Target: an RNA-binding protein from Pseudomonadota.

Target sequence: MKPFALDPSMTTATGTFYPTGHVFALFANEEAARSAGQALQAQGRDDVAHATPPMILEHVVRTLGNADAPLPSVGAEGVIVRRIAQLASDGAHGLLLRATDSDAPETLRDLLQPLGPLAAFYYRRLVIEELVSAPAGPAR

Starting minibinder sequence: NIEDYIRRFRRFLRDYERRRDGNRRYFLTLEEGVPVLRIEKNGRERRFYFQSLSEKVLLSTIYRLAKE

This is the structural model for those sequences.
Amino acid sequence: MKPFALDPSMTTATGTFYPTGHVFALFANEEAARSAGQALQAQGRDDVAHATPPMILEHVVRTLGNADAPLPSVGAEGVIVRRIAQLASDGAHGLLLRATDSDAPETLRDLLQPLGPLAAFYYRRLVIEELVSAPAGPAR
Amino acid sequence: NIEDYIRRFRRFLRDYERRRDGNRRYFLTLEEGVPVLRIEKNGRERRFYFQSLSEKVLLSTIYRLAKE
């Protein structure tokens, strides 16, 4: 896996995290993220990037824009960044992987769900698809 | 107001379900001020968070997603 890096193509016009054509998946800890990344690479998914909790908080959460428009311009990206922030504050690690036009969302969900992500967000044009929304696991 | 807009769009979705595709169910709600669409088909649910409340964007996106 490569280290996560945010580039300008991964933000909206207002600067909020929106890596169009990618899935961002959150895992409970470093071991879960590393194991998932190795499984993805073994299945031919190159370009998997790993974001530690500090990287998420410093680079993803800091892109949270100010939602000035009250209604018709309310975007999903801010709500999802807030959810990512909560997970990272709890120690979650992120994996960013590319999805191509040939990837059916159901295929992406079936690929990711067995790897045990806490959440997985597919950033598409005009929508974010929540591929995995697992209930909170047992407390430890 | 956003609640009136969502109510109107829900009525449109119910009509759309009847006319177009009886094997899919469409549910629109608000979560933290963001439109959330759920599409239920064959016992599976897909969830979508919308970038915009524009009716044109919502309709065109729903038509695109319906083809998937």

Every structure and outcome below is a computed prediction, not a laboratory measurement.

## Round 1

How do lysine in place of the binder's Arg47 and glutamine in place of its Leu65 affect target recognition?

Result: Predicted recognition suffers. Lys47 keeps the backbone hydrogen bond to target Glu130 but loses the salt bridge. Gln65 makes no lasting contact, and nearby binder residues Arg64 and Glu68 lose their bonds to target Arg125 and Arg124. Either change could be responsible.

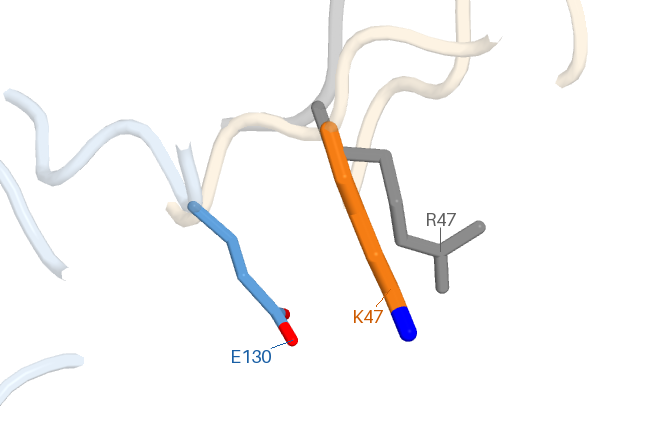
Lysine (orange) in place of Arg47 (gray), with target Glu130 (blue). These views use one predicted model apiece and draw its polar contacts as dashes; the description keeps to bonds found in a majority of the models.

## Round 2

For binding, is lysine in place of Arg46, with arginine in place of Phe50, an upgrade or a downgrade?

Result: A large predicted downgrade. The binder can no longer be placed reliably. Arg46 paired with target Glu129 and Phe50 rested against target Val127, so putting a charge beside that nonpolar valine is one plausible cause.

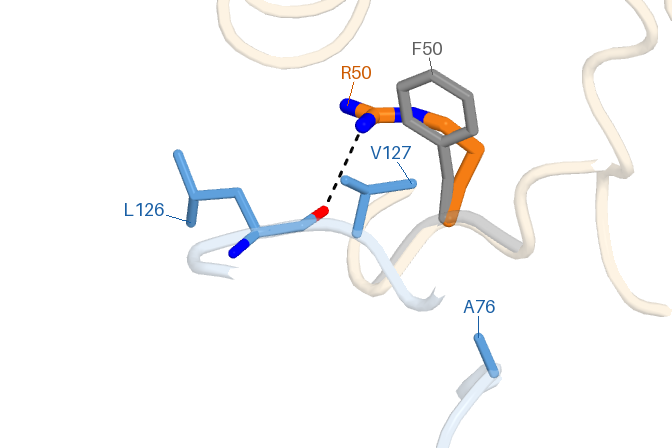
Arginine in place of Phe50, with target Ala76, Leu126 and Val127.

## Round 3

Does valine in place of Ser54, with aspartate in place of Glu68, gain or lose affinity?

Result: It loses predicted affinity. Position 54 stays off the target, while Asp68 loses the salt bridge to target Arg124. Aspartate keeps the charge but may be too short to reach.

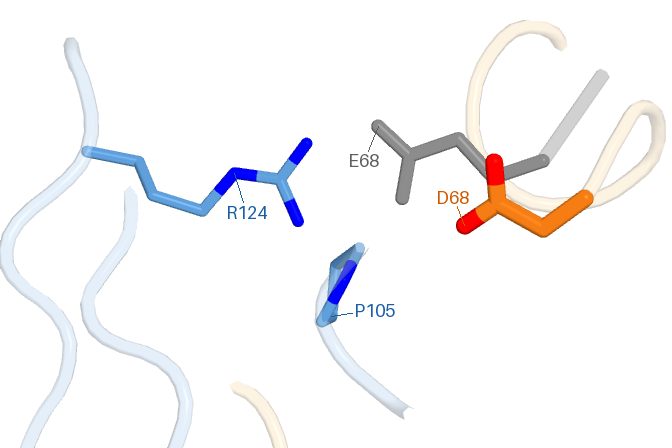
Aspartate in place of Glu68, with target Pro105 and Arg124.

## Round 4

What happens to recognition with phenylalanine in place of Arg44 and leucine in place of Phe48?

Result: Modelled recognition suffers. Uncharged Phe44 cannot keep the salt bridge to target Asp110, and the smaller Leu48 touches target Glu129 but no longer Val127.

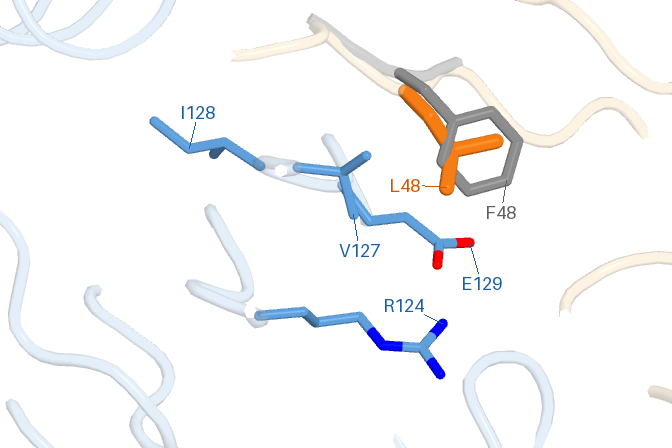
Leucine in place of Phe48, with target Val127 and Glu129.

## Round 5

Is arginine in place of Glu45, with serine in place of Arg64, an upgrade or a downgrade?

Result: Neither; a predicted sideways move, so the starting design remains the parent sequence. Hydrogen bonds to target Arg109 and Arg125 disappear, perhaps offset by a new salt bridge from binder Arg44 to target Glu106.

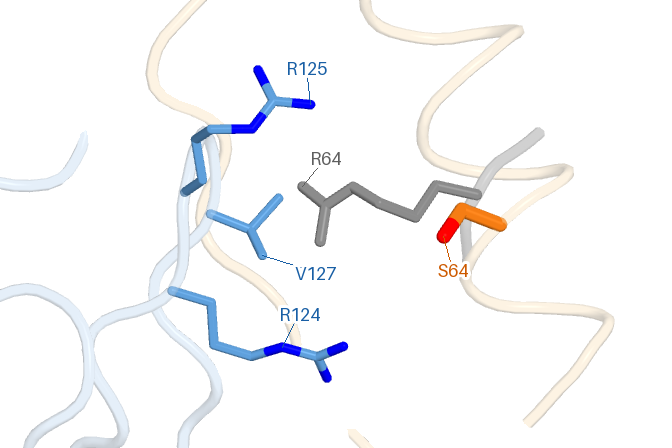
Serine in place of Arg64, with target Arg124 and Arg125.

## Round 6

Does lysine in place of Arg47, with leucine in place of Phe50, gain or lose affinity?

Result: It gains predicted affinity, and both changes enter the parent sequence. On the binder's third strand, Lys47 keeps the salt bridge to target Glu130, while Leu50 still meets target Val127 but loses a backbone bond to target Ala76. Binder Gln51 gains a hydrogen bond to target Glu77, and binder Leu65 reaches Val127. The smaller leucine may let these neighbours settle, though neither change is tested alone.

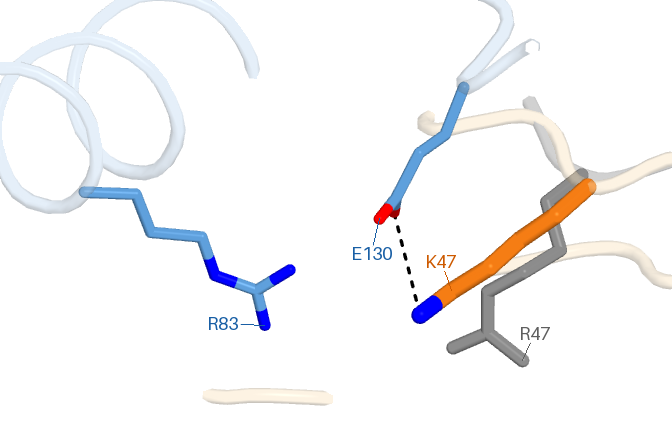
Lysine in place of Arg47, with target Arg83 and Glu130.

## Round 7

How do methionine in place of Val34 and methionine in place of Arg46 affect recognition?

Result: Predicted recognition suffers greatly. Met34, on the second strand, loses touch with target Val79. Met46 gives up packing against target Pro105 and the salt bridge to target Glu129, suggesting that a long side chain without charge is insufficient here.

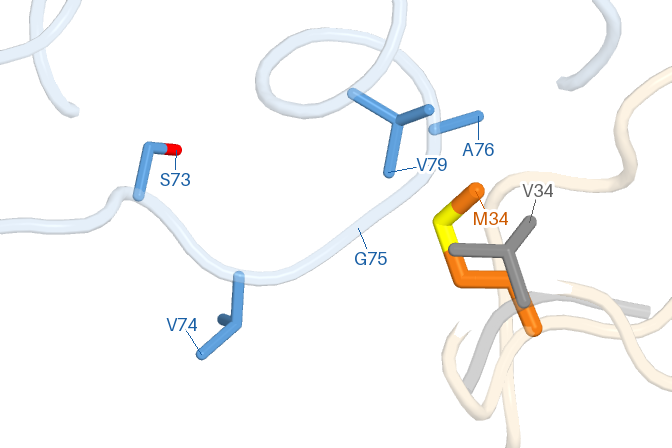
Methionine in place of Val34, with target Gly75, Ala76 and Val79.

## Round 8

Is histidine in place of Phe48, with methionine in place of Tyr49, an upgrade or a downgrade?

Result: A predicted downgrade. His48 preserves the packing and adds a hydrogen bond to target Glu129. Met49 still touches target Ile80 but loses the target's Arg83 and Glu130, making the missing tyrosine the likelier cause.

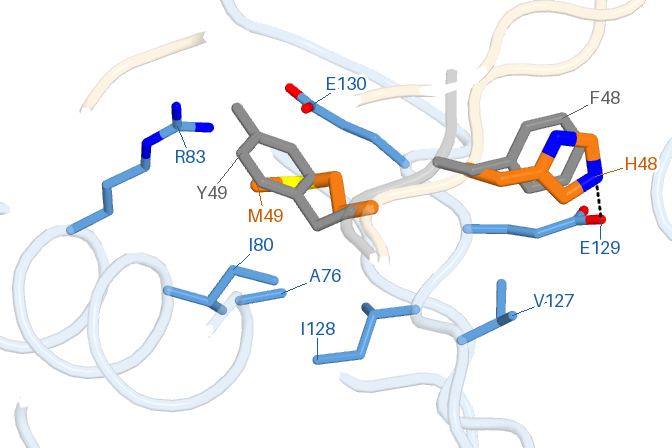
Histidine in place of Phe48 and methionine in place of Tyr49, with target Ile80, Arg83 and Glu129.

## Round 9

Does histidine in place of Val34, with tryptophan in place of Tyr49, gain or lose affinity?

Result: It loses computed affinity. His34 adds a hydrogen bond to the backbone of target Val74 and Trp49 bonds to target Glu130, but binder Leu50 leaves target Val127. Enlarging both side chains beside target Ala76 and Val79 may crowd the interface.

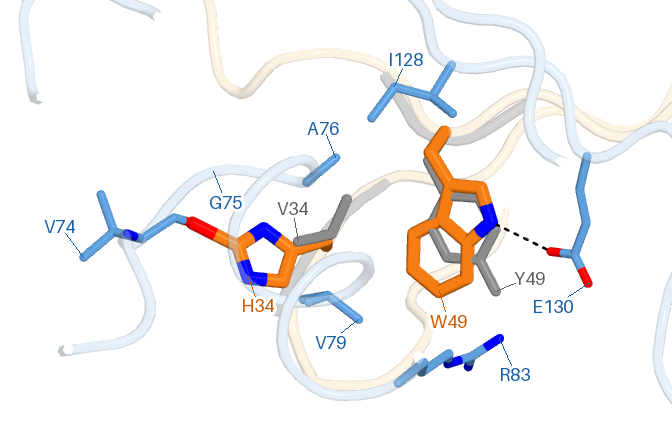
Histidine in place of Val34 and tryptophan in place of Tyr49, with target Val74, Val79 and Glu130.

## Round 10

What do leucine in place of Phe48 and arginine in place of Gln51 do to recognition?

Result: Predicted recognition suffers. Leu48 keeps its partners, and Arg51, in the loop after the third strand, adds a salt bridge to target Glu77 and packing against target Tyr18. Binder Leu65 loses target Val127, but the contacts do not clearly explain the decline.

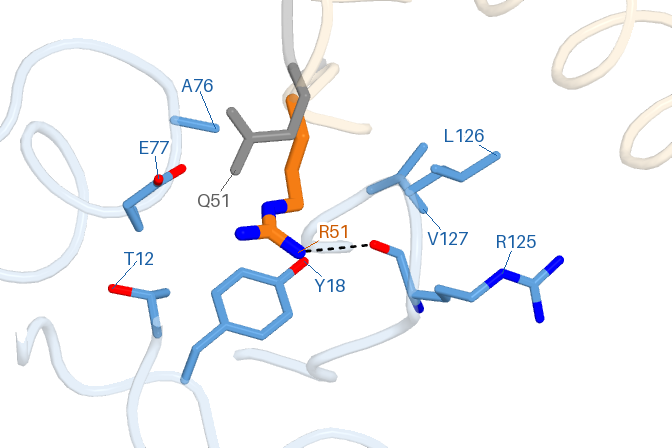
Arginine in place of Gln51, with target Tyr18 and Glu77.

## Round 11

Is asparagine in place of Tyr49, with lysine in place of Gln51, an upgrade or a downgrade?

Result: A large predicted downgrade, with no dependable bound arrangement. In the parent sequence, these positions form backbone hydrogen bonds with target Ile128 and Leu126. Small, polar asparagine probably cannot replace the ring lying against target Ile80 and Arg83, though lysine may contribute.

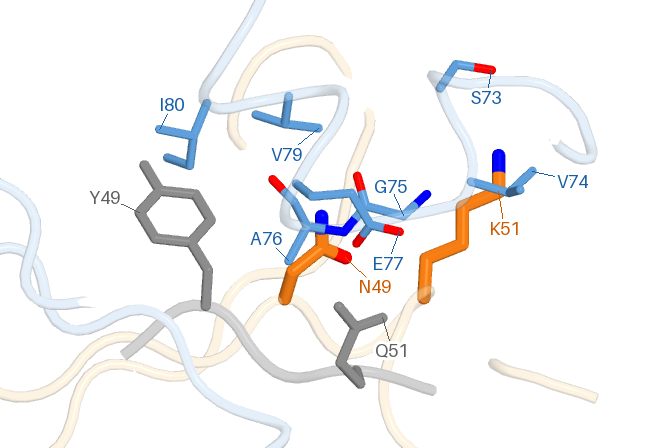
Asparagine in place of Tyr49 and lysine in place of Gln51, overlaid on the parent's pose, with target Glu77 and Ile80.

## Round 12

Does asparagine in place of Lys47, with glutamine in place of Tyr49, gain or lose affinity?

Result: It loses predicted affinity. Both positions keep their backbone bonds, but Asn47 loses the salt bridge to target Glu130, and Gln49 loses target Arg83 and Glu130. Strand pairing apparently needs support from the side chains.

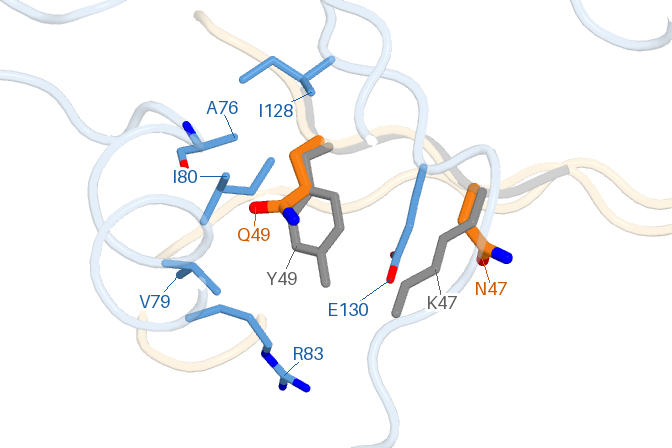
Asparagine in place of Lys47 and glutamine in place of Tyr49, with target Arg83 and Glu130.

## Round 13

How does recognition respond to arginine in place of Glu45 and arginine in place of Glu68?

Result: Modelled recognition suffers. Position 45 only grazes target Arg109 either way. Reversing the charge at the binder's last residue removes its salt bridge to target Arg124, the more likely cost.

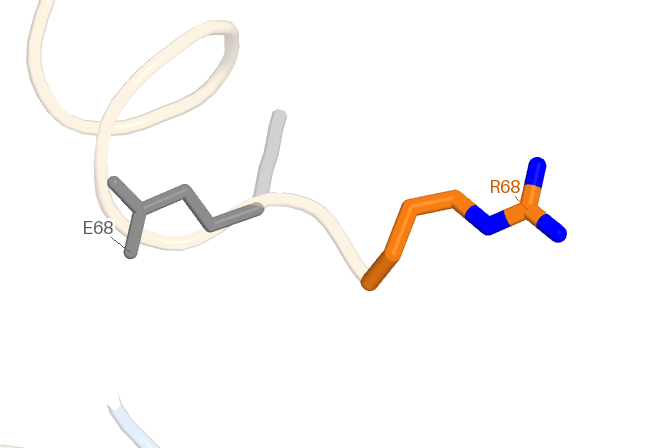
Arginine in place of Glu68, with the parent binder overlaid on the new pose.

## Round 14

Is glutamine in place of Glu32, with tyrosine in place of Leu50, an upgrade or a downgrade?

Result: A predicted downgrade. Neutral Gln32, in a binder loop, still touches target Val79 but forfeits salt bridges to target Arg82 and Arg83. Tyr50 stays against target Val127, yet the contacts that binder Gln51 and Leu65 gained in round 6 vanish, perhaps because a bulky ring returns.

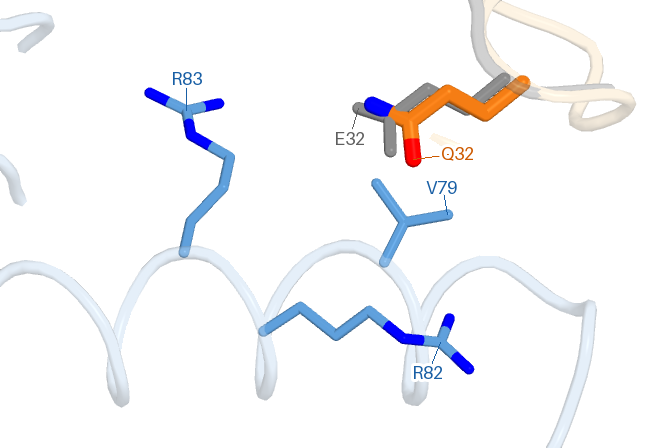
Glutamine in place of Glu32, with target Val79, Arg82 and Arg83.

## Round 15

Does aspartate in place of Asn23, with tryptophan in place of Tyr49, gain or lose affinity?

Result: It gains predicted affinity, and both changes enter the parent sequence. Trp49 spreads across Val79, Ile80 and Arg83 on the target helix and hydrogen-bonds to target Glu130. Unlike in round 9, position 34 remains a small valine, which may leave room for the ring. Asp23 makes no lasting target contact but could help indirectly.

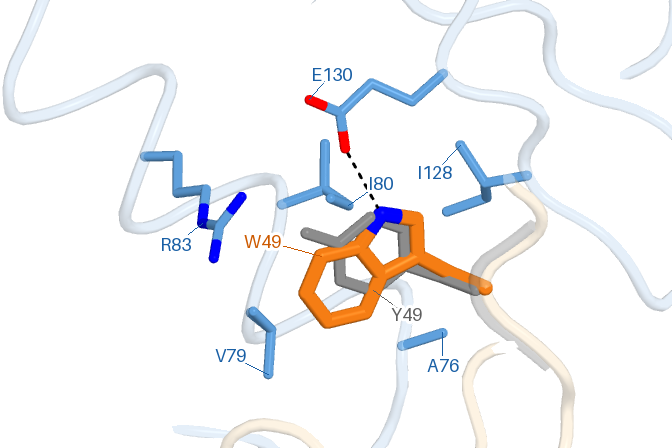
Tryptophan in place of Tyr49, with target Val79, Ile80, Arg83 and Glu130.

## Round 16

How do arginine in place of Gln51 and glutamine in place of Tyr63 affect recognition?

Result: Predicted recognition suffers. Position 63, on the second helix, stays off the target. Arg51 again turns the hydrogen bond with target Glu77 into a salt bridge, and binder Leu65 again leaves target Val127.

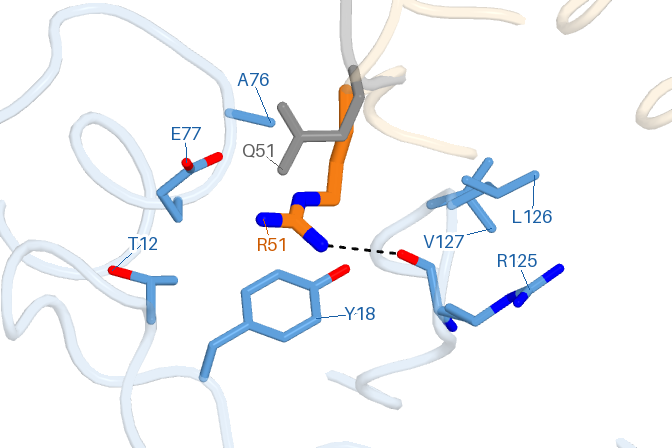
Arginine in place of Gln51, with target Glu77 and Val127.

## Round 17

Is serine in place of Asn1, with arginine in place of Gln51, an upgrade or a downgrade?

Result: A computed downgrade. Position 1 has no lasting target contact either way. Arg51 reaches target Tyr18 and the backbone of target Arg125, while binder Leu65 loses its packing once more.

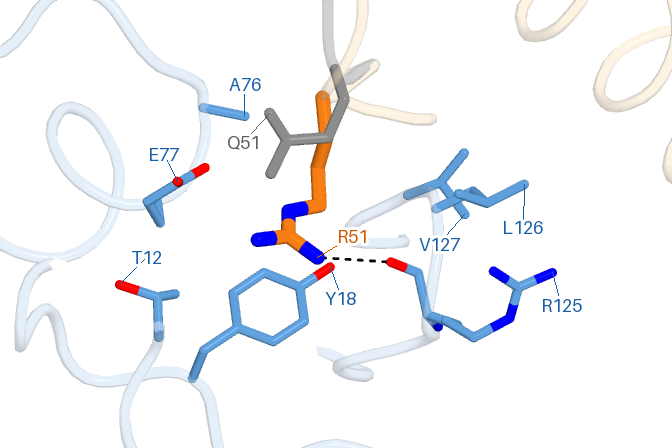
Arginine in place of Gln51, with target Tyr18 and Arg125.

## Round 18

Does alanine in place of Arg7, with arginine in place of Gln51, gain or lose affinity?

Result: It loses predicted affinity. Position 7, on the first helix, is outside the interface, and Arg51 repeats the same trade. With different companion changes all faring worse, arginine is the likely cause, possibly by shifting binder Leu65 off target Val127.

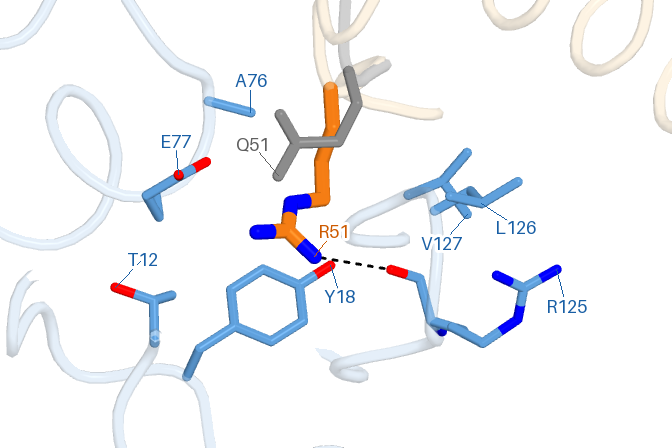
Arginine in place of Gln51, with target Glu77, Leu126 and Val127.

## What the predictions favor

The best design comes from round 15. It carries Asp23, Lys47, Trp49 and Leu50, and its predicted binding is far better than the starting design's.

Final sequence: NIEDYIRRFRRFLRDYERRRDGDRRYFLTLEEGVPVLRIEKNGRERKFWLQSLSEKVLLSTIYRLAKE

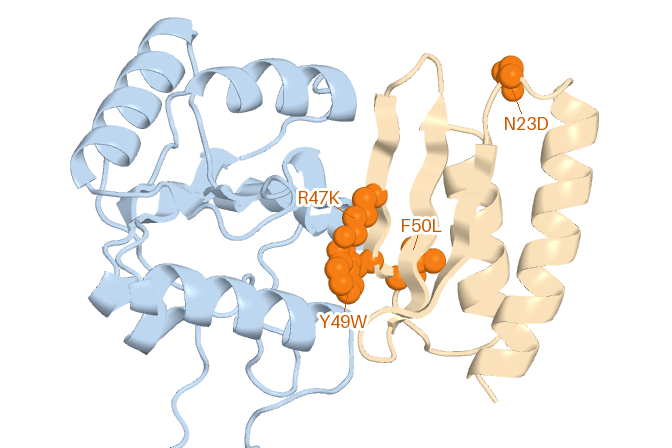
The final complex, with the target pale blue, the binder pale orange and changed side chains as orange spheres.

The predictions favor a binder strand and adjoining loop that pair with the backbone of target Leu126, Ile128 and Glu130. Along this stretch, they prefer phenylalanine at 48 and leucine at 50 against target Val127, a large aromatic at 49 against the target helix, and glutamine at 51. Compact valine suits nearby position 34.

Around this core they favor complementary charges: binder Arg44, Arg46 and Lys47 facing target Asp110, Glu129 and Glu130, and binder Glu32 and Glu68 facing target Arg83 and Arg124.

Since changes come in pairs, these preferences are inferences. They argue against removing those salt bridges, enlarging position 34, losing the ring at 49, or placing arginine at 50 or 51, even when new contacts appear.